# Minibinder substitutions against a PEP-CTERM protein

The target was a bacterial PEP-CTERM protein-sorting domain-containing protein.

Target sequence: MKTVLSTLALASVLVAGACDARAAQLLLNGNLDATVVIDGQPRPDDWVIDASRAISGPFTDGLSSEPWAGPAPTPVTANDQGVFFKPFQGNATDGDVTVHLYQDAAATPGIIYLFSGWAGAEANYSGLIPGSRTRTELAVEFLGPAGLIASSVLHLPAAGLGGAAGQPFGYNKYTVAGIAPAGSTTVRGRVSMINAFANPAGGGQALVVDDFELSQIPEPATTALLACGLAGLALVRRR

Starting binder: MKTFEEIVNDRSADEIKDILLNGGHWVTFPSDPNDGGIFDIEAKDGDQYHLSEEEFLELREKYILG

Here is the predicted structure of the unmutated complex.
């Protein structure tokens, strides 16, 4: 009897812990603090960077990791990195600059995914110009074996993206949600600066981002209990 | 902004499924983290719907998972 009760108490703790997985982070390096130098530029580790200019094509200097780029109101420590996007790489010779920053995770069809991140800008970011061709997107996307199936996209200037001359760059938190369609194997959290250009006004022009989360809304209680039970059995078997 | 009742009454099941899978979906969270998010959904024709988290979950259950 006592051994059975101890086993049930342990199973109850495991089930409770697994069922409280709402908002569990699915991203590696979501806070952007881990960096790696690629082609002479510090970049966020574990993220894919896809940068191009409309005339010159693919290139590698569309963004960088910087201690000053995060939402901190004071100079950052060595372990507090943000990312700044480089709209000034868009010019008449090379064309407008487009940079996608994203990470993929495994997706389950029917699950609701939430992608959130903090974003701000310097005052002269081309995406803040009224009527600008520059688009600034926060998106959750779903892919299958044949590629992109669906996207849920938030246009950040329409959602209130602000700019400021320095820290904290008008940083706010934004969240986009999506339902994984049938055939989904992959969920993508993506932030993008699209068709950006050097503002002739000069001054600070960066788009800045930090502190991303990709999570899912929990299943109904019956499904959550089944998933927690299967996870508990997997942990026991790993002995 | 349109309501949960308007999407259910004004749209076919196929339209609702398309909106849920292919529309824009953004979420505003209230100050109290224990409250659910508010889901704004945009159809291709520009109609926007303002839903509670419970309402969004109900549409998903009925039209996506069903």
């Amino acid at each position: 009897m006592k051994t059975v009760l101890s086993t049930l108490a342990l199973a109850s703790v495991l089930v409770a812990g697994a069922c409280d997985a709402r908002a569990a982070q699915l991203l590696l390096n979501g806070n952007l603090d881990a960096t790696v130098v690629i082609d002479g530029q510090p970049r966020p580790d574990d993220w894919v960077i896809d940068a191009s200019r409309a005339i010159s094509g693919p290139f590698t200097d569309g963004l960088s990791s910087e201690p000053w780029a995060g939402p901190a109101p004071t100079p950052v420590t060595a372990n507090d990195q943000g990312v700044f996007f480089k709209p000034f790489q868009g010019n008449a010779t090379d064309g407008d600059v487009t940079v996608h920053l994203y990470q993929d995770a495994a997706a389950t069809p029917g699950i609701i995914y939430l992608f959130s991140g903090w974003a701000g800008a310097e005052a002269n970011y081309s995406g803040l110009i009224p009527g600008s061709r520059t688009r600034t997107e926060l998106a959750v996307e779903f892919l299958g074996p044949a590629g992109l199936i669906a996207s849920s996209v938030l246009h950040l200037p329409a959602a209130g993206l602000g700019g400021a001359a320095g820290q904290p760059f008008g940083y706010n938190k934004y969240t986009v949600a999506g339902i994984a369609p049938a055939g989904s194997t992959t969920v993508r959290g993506r932030v993008s600066m699209i068709n950006a250009f050097a503002n002739p006004a000069g001054g600070g022009q960066a788009l800045v981002v930090d502190d991303f989360e990709l999570s899912q809304i929990p299943e109904p209680a019956t499904t959550a209990l089944l998933a927690c039970g299967l996870a508990g059995l997997a942990l026991v078997r790993r002995r | 902004m349109k309501t949960f009742e308007e999407i259910v009454n004004d749209r076919s099941a196929d339209e609702i499924k398309d909106i849920l899978l292919n529309g824009g979906h953004w979420v505003t969270f209230p100050s109290d983290p224990n409250d659910g998010g508010i889901f704004d959904i945009e159809a291709k024709d520009g109609d926007q719907y303002h839903l509670s988290e419970e309402e969004f979950l109900e549409l998903r259950e009925k039209y996506i998972l069903g």

Nothing was measured at the bench: all structures and effects on binding are computed predictions.

## Design 1: Trp26Gln

The starting binder served as the first template, the best design so far against which a variant was judged. Its Trp26, on the first strand, lay against the target's Leu154 and was replaced by glutamine. The substitution was expected to hurt, and the template stayed. No reliable pose emerged, so contacts could not explain the result.

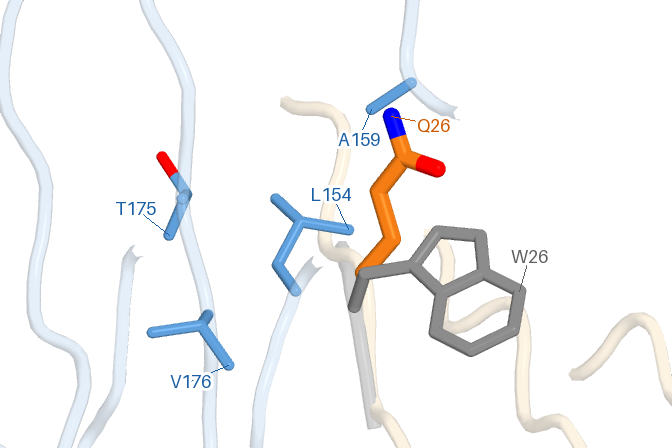
Trp26Gln, with the old side chain in gray, the new one in orange, and target residues Leu154, Ala159, Thr175 and Val176 in blue. These views use one predicted model apiece and draw its polar contacts as dashes; only those that persist from model to model count as bonds in the text.

## Design 2: Leu20Val

Leu20, in the binder's second helix, rested on the target's Ile179. Shortening it to valine was expected to hurt badly, and leucine was kept. The variant could not be placed with confidence. Valine has less reach and is less suited to helices, and either property may have mattered.

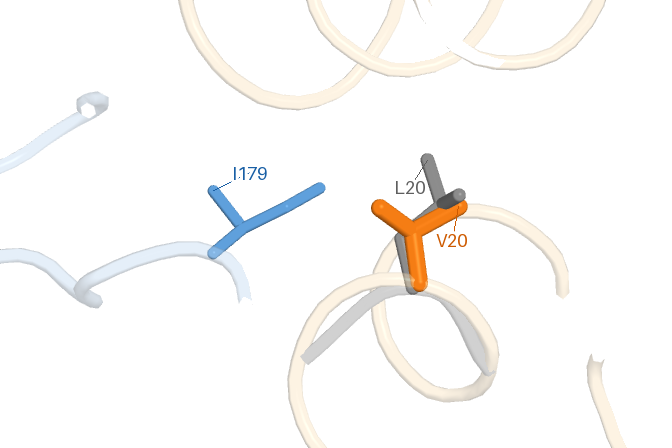
Leu20Val, overlaid on the template's pose, with the target's Ile179.

## Design 3: Val27Thr

Val27, on the binder's first strand, hydrogen-bonded backbone to backbone with the target's Thr175 and also packed against it. Threonine here was expected to hurt greatly and was not adopted. The binding pose became uncertain. Because threonine has nearly valine's shape, with a hydroxyl replacing a methyl, this site probably tolerated polarity poorly.

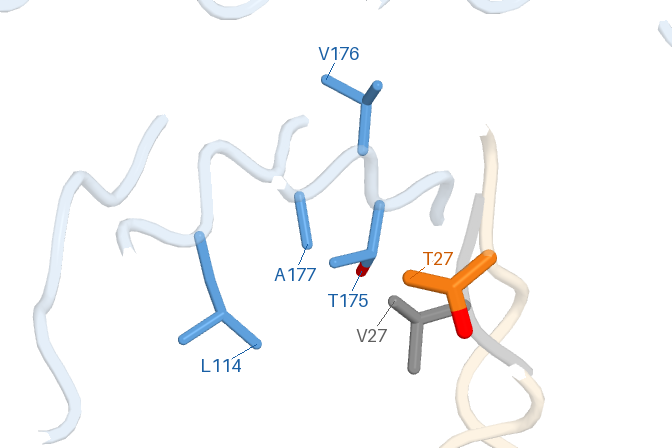
Val27Thr with target residues Leu114, Thr175, Val176 and Ala177.

## Design 4: Asn22His/Trp26Gln

Asn22, in the binder's second helix, only grazed the target's Ala150 and Ser151. It became histidine, while Trp26, on the target's Leu154, again became glutamine. Together they were expected to help greatly, and this design became the template.

His22 settled against the target's Ala150, and Gln26 maintained contact with Leu154. Elsewhere, the binder's Glu53 reached the target's Ile217, while its His25 lost a side-chain hydrogen bond to the target's Ser152. Since Trp26Gln alone had been unfavorable, histidine appeared to make the difference in this background, perhaps by offering a broader packing surface. Whether glutamine contributed alongside it remained unknown.

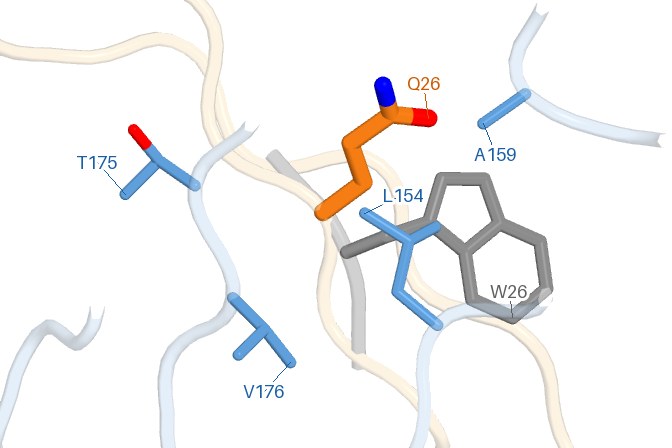
The Trp26Gln substitution with target residues Leu154, Ala159, Thr175 and Val176.

## Design 5: Phe29Glu

Phe29, in a binder loop, leaned on the target's Arg22 and Thr175. Exchanging it for glutamate was expected to hurt, so phenylalanine stayed.

Glu29 formed a salt bridge with the target's Lys173 and a hydrogen bond with Thr175, but the binder's His22 and Phe39 lost contact with target residues Ala150 and Ile217, respectively. A charged group must shed water to make such bonds, and the return may not have covered both that cost and the loss of aromatic packing.

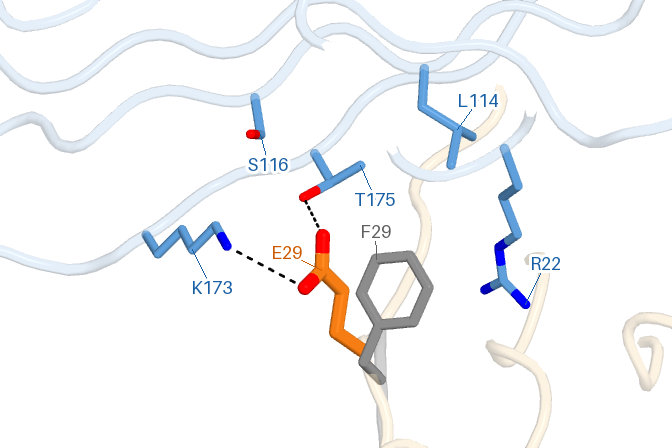
Phe29Glu with target residues Arg22, Leu114, Ser116, Lys173 and Thr175.

## Design 6: Phe29Asp

The same binder ring, lying against the target's Arg22 and Thr175, was next replaced by aspartate. This was expected to hurt severely, and the template was unchanged.

Asp29 found no lasting partner. The binder's Phe39 again left the target's Ile217, and its Glu61 approached the like-charged target Glu219. Shorter than glutamate, aspartate probably gave up the ring's packing without reaching any compensating polar contacts.

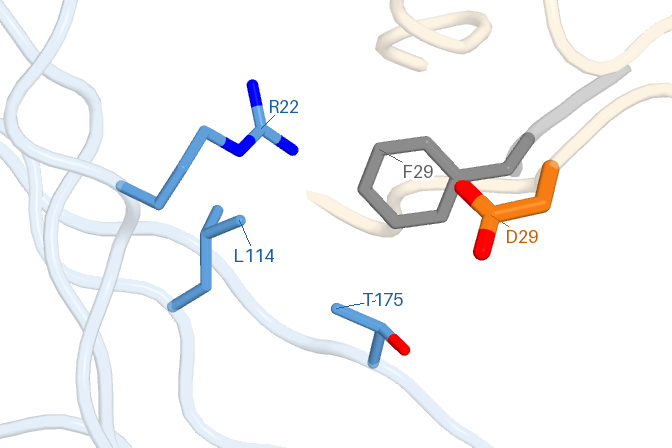
Phe29Asp with target residues Arg22, Leu114 and Thr175.

## Design 7: Gly24Thr

Gly24, on the binder's first strand, made only glancing contact with the target's Ser152 and Val153. Introducing threonine was expected to help, and it was carried into the template.

Thr24 hydrogen-bonded to the backbone of the target's Val153 and packed against Val153 and Leu154. With both a hydroxyl and a methyl, and a preference for strands, threonine plausibly suited this mixed surface. The gains apparently outweighed a lost backbone hydrogen bond from binder Gly23 to target Ser152, and the approach of binder Glu61 to target Glu219.

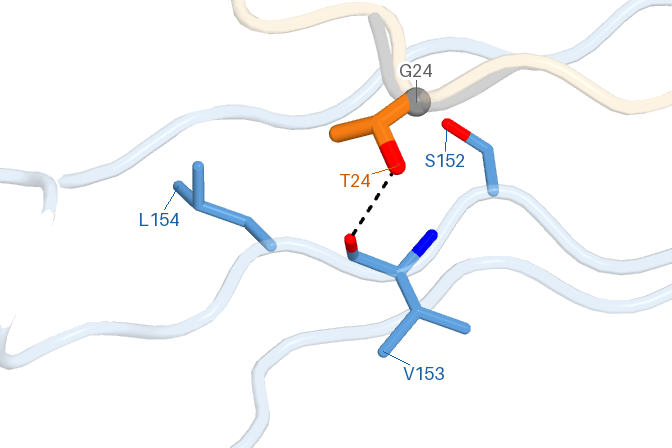
Gly24Thr with target residues Ser152, Val153 and Leu154.

## Design 8: Phe39Ile/Leu65Asn

Phe39, on the binder's second strand, covered the target's Ala177, and Leu65, in its third helix, sat against the target's Gly110. Changing them to isoleucine and asparagine was expected to hurt badly, and neither was kept. There was no trustworthy pose to inspect. Both substitutions reduced nonpolar surface, a plausible cause, but their effects could not be separated.

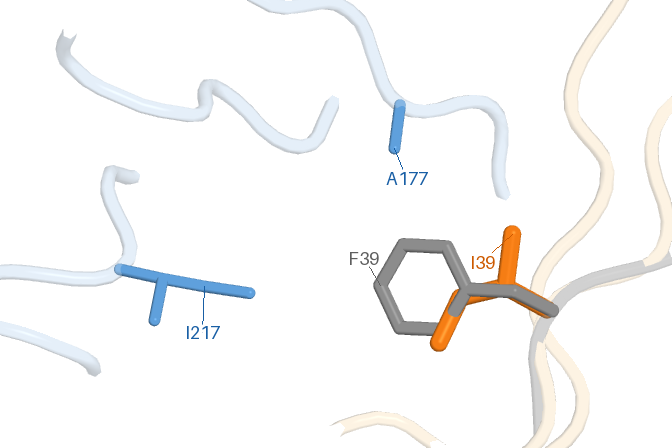
Phe39Ile, superimposed on the template's pose, with target residues Ala177 and Ile217.

## Design 9: Arg60Asn

From the binder's third helix, Arg60 hydrogen-bonded to the backbone of the target's Gly110, lay across Ile112 and Ile179, and formed a salt bridge with Glu219. Asparagine in its place was expected to hurt greatly, so arginine remained.

The variant had no well-defined placement on the target. Short and neutral, asparagine probably could replace neither the packing of arginine's long stem nor the bonds of its charged tip.

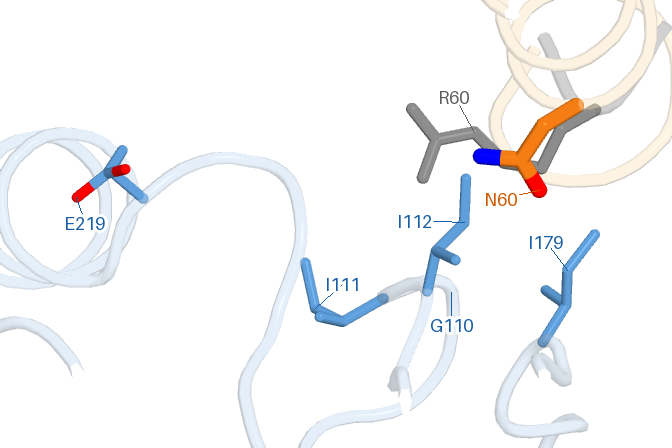
Arg60Asn with target residues Gly110, Ile111, Ile112, Ile179 and Glu219.

## Design 10: Glu61Gly

Glu61, also in the binder's third helix, held its negative charge near the target's Glu219. Replacing it with glycine was expected to make little difference, and the template stood.

Gly61 made no persistent target contact. The repulsion may have been weak to begin with, or its removal may have been offset by glycine's tendency to loosen a helix.

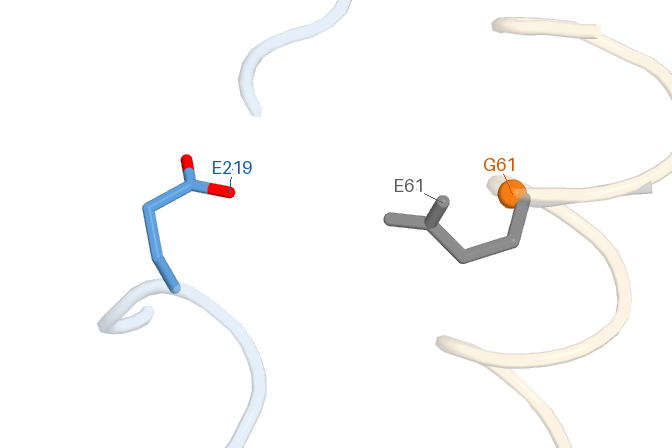
Glu61Gly with the target's Glu219.

## Design 11: His25Ile

His25, on the binder's first strand, used its backbone to hydrogen-bond with the target's Ser152 and Ala177, and it also packed against Ala177. A change to isoleucine was expected to help, giving a new template.

Ile25 preserved these same contacts, so they did not explain the gain. Elsewhere, binder Leu20 lost contact with target Ile179, and binder Glu61 moved away from target Glu219. Isoleucine favors strands and may have steadied the backbone pairing or better matched the nonpolar alanine.

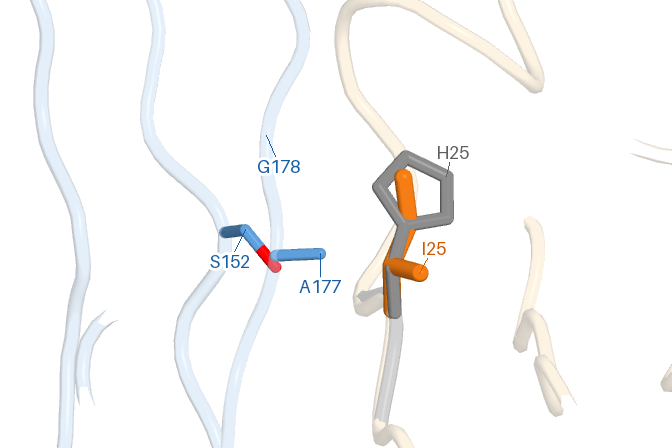
His25Ile with target residues Ser152, Ala177 and Gly178.

## Design 12: His22Asn/Thr24Asn

The binder's His22 rested on the target's Ala150, while its Thr24 bonded to the target's Val153 backbone and touched Val153 and Leu154. Both became asparagine. The pair was expected neither to help nor to hurt appreciably, and was not carried forward.

Asn22 merely brushed Ala150 and Ser151. Asn24 retained the hydrogen bond and packing with Val153 but not the Leu154 contact, and binder Leu21 lost target Pro181. Histidine was thus dispensable in this setting, perhaps because positions 24 and 25 now held this region, although opposing effects of the substitutions could not be excluded.

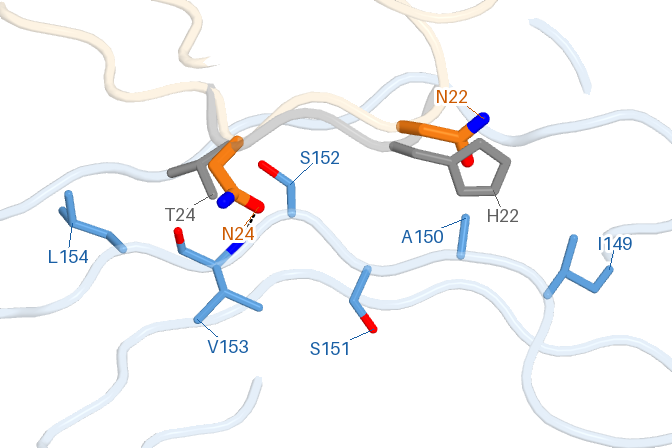
His22Asn/Thr24Asn with the target's stretch from Ile149 to Leu154.

## Design 13: Phe56Trp/Leu57Phe

In the binder's third helix, Phe56 pressed on the target's Ile112 and Ile179, while Leu57 scarcely reached Ile112. Enlarging them to tryptophan and phenylalanine was expected to hurt severely, and the template was retained.

Trp56 kept the same partners, and Phe57 contacted the target's Ile112, Ile217 and Pro220. The binder's Phe29 shifted from target Thr175 to Leu114, and its Glu61 again neared target Glu219. The added bulk may have disturbed how the binder sat, despite the extra local packing, but neither substitution could be blamed individually.

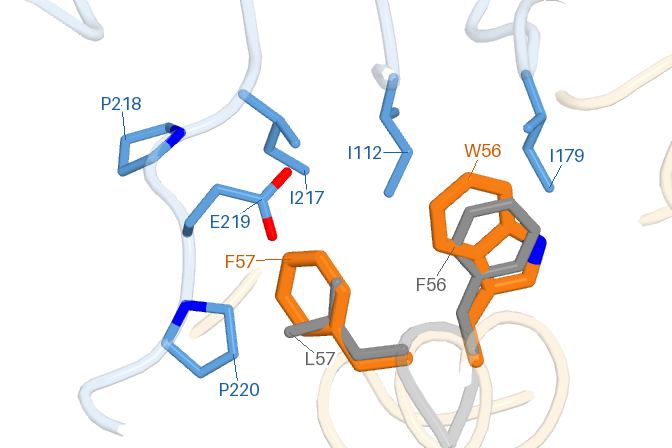
Phe56Trp/Leu57Phe with target residues Ile112, Ile179 and Ile217 through Pro220.

## Design 14: Leu57Gly

The binder's Leu57, in marginal contact with the target's Ile112, was reduced to glycine. Essentially no effect on binding was expected, and leucine stayed.

Gly57 had no stable partner on the target, and binder Phe39 lost its contact with target Ile217. This suggested that the leucine side chain contributed little to the interface.

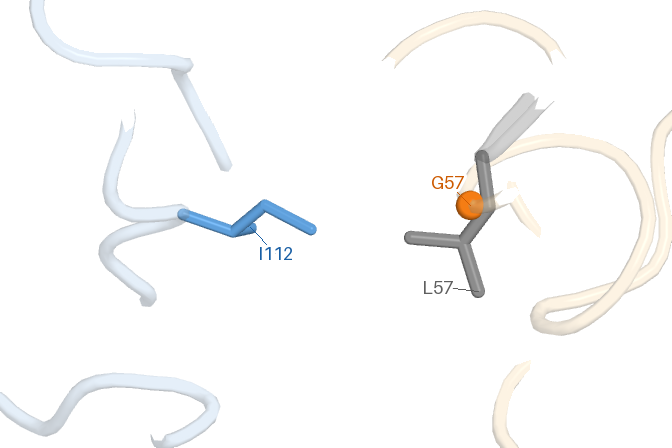
Leu57Gly with the target's Ile112.

## Design 15: Thr24Phe

The binder's Thr24, hydrogen-bonded to the target's Val153 backbone and packed against Val153 and Leu154, became phenylalanine. This substitution was expected to hurt greatly and was set aside.

Phe24 still touched both residues but could not supply the hydrogen bond, and binder His22 came away from target Ala150. Given that asparagine had preserved the bond in a tolerated pair, a compact polar side chain seemed to suit this position. The ring's bulk may also have interfered.

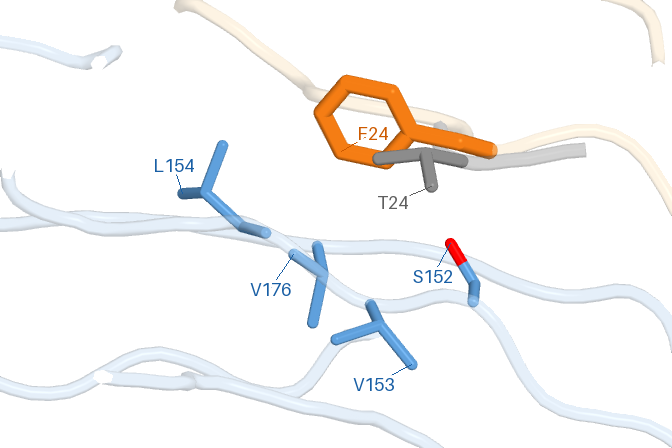
Thr24Phe with target residues Ser152, Val153, Leu154 and Val176.

## The best design: Asn22His/Gly24Thr/His25Ile/Trp26Gln

Design 11 finished as the best. Its interface was modelled with confidence, and its substitutions together were expected to help greatly relative to the starting binder.

Final sequence: MKTFEEIVNDRSADEIKDILLHGTIQVTFPSDPNDGGIFDIEAKDGDQYHLSEEEFLELREKYILG

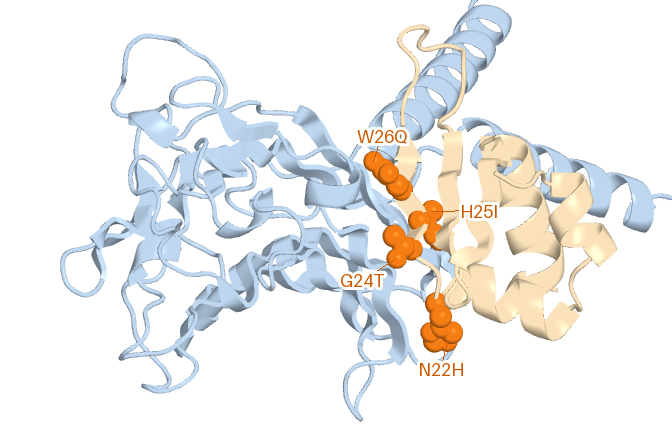
The whole final complex, with the target in pale blue, the binder in pale orange, and side chains differing from the start as orange spheres.

## What this target wants from a binder

The predictions favored a binder strand that paired its backbone with the target's Thr175 and Ala177. Along it, they preferred a compact hydrogen-bond donor at position 24, reaching the target's Val153 backbone, and branched nonpolar side chains at 25 and 27. Histidine at binder position 22, against the target's Ala150, was useful in one background and replaceable in another, while glutamine at 26 was unfavorable on its own.

They also favored covering the target's Ile112 and Ile179 with the binder's Leu21, Phe56, Ile64 and the stem of Arg60, which additionally bonded to the target's Gly110 backbone and Glu219. Leucine at binder position 20 and an aromatic ring at 29 were worth retaining. So were the binder's Phe39 and Leu65, though these were changed only together.

The changes to avoid in the binder, by these predictions, were valine at 20, a bulky ring at 24, a polar group at 27, an acid at 29, a short neutral residue at 60, and joint enlargement of 56 and 57. Positions 57 and 61 each tolerated glycine, whereas new salt bridges or extra packing did not assure better predicted binding when existing contacts were lost.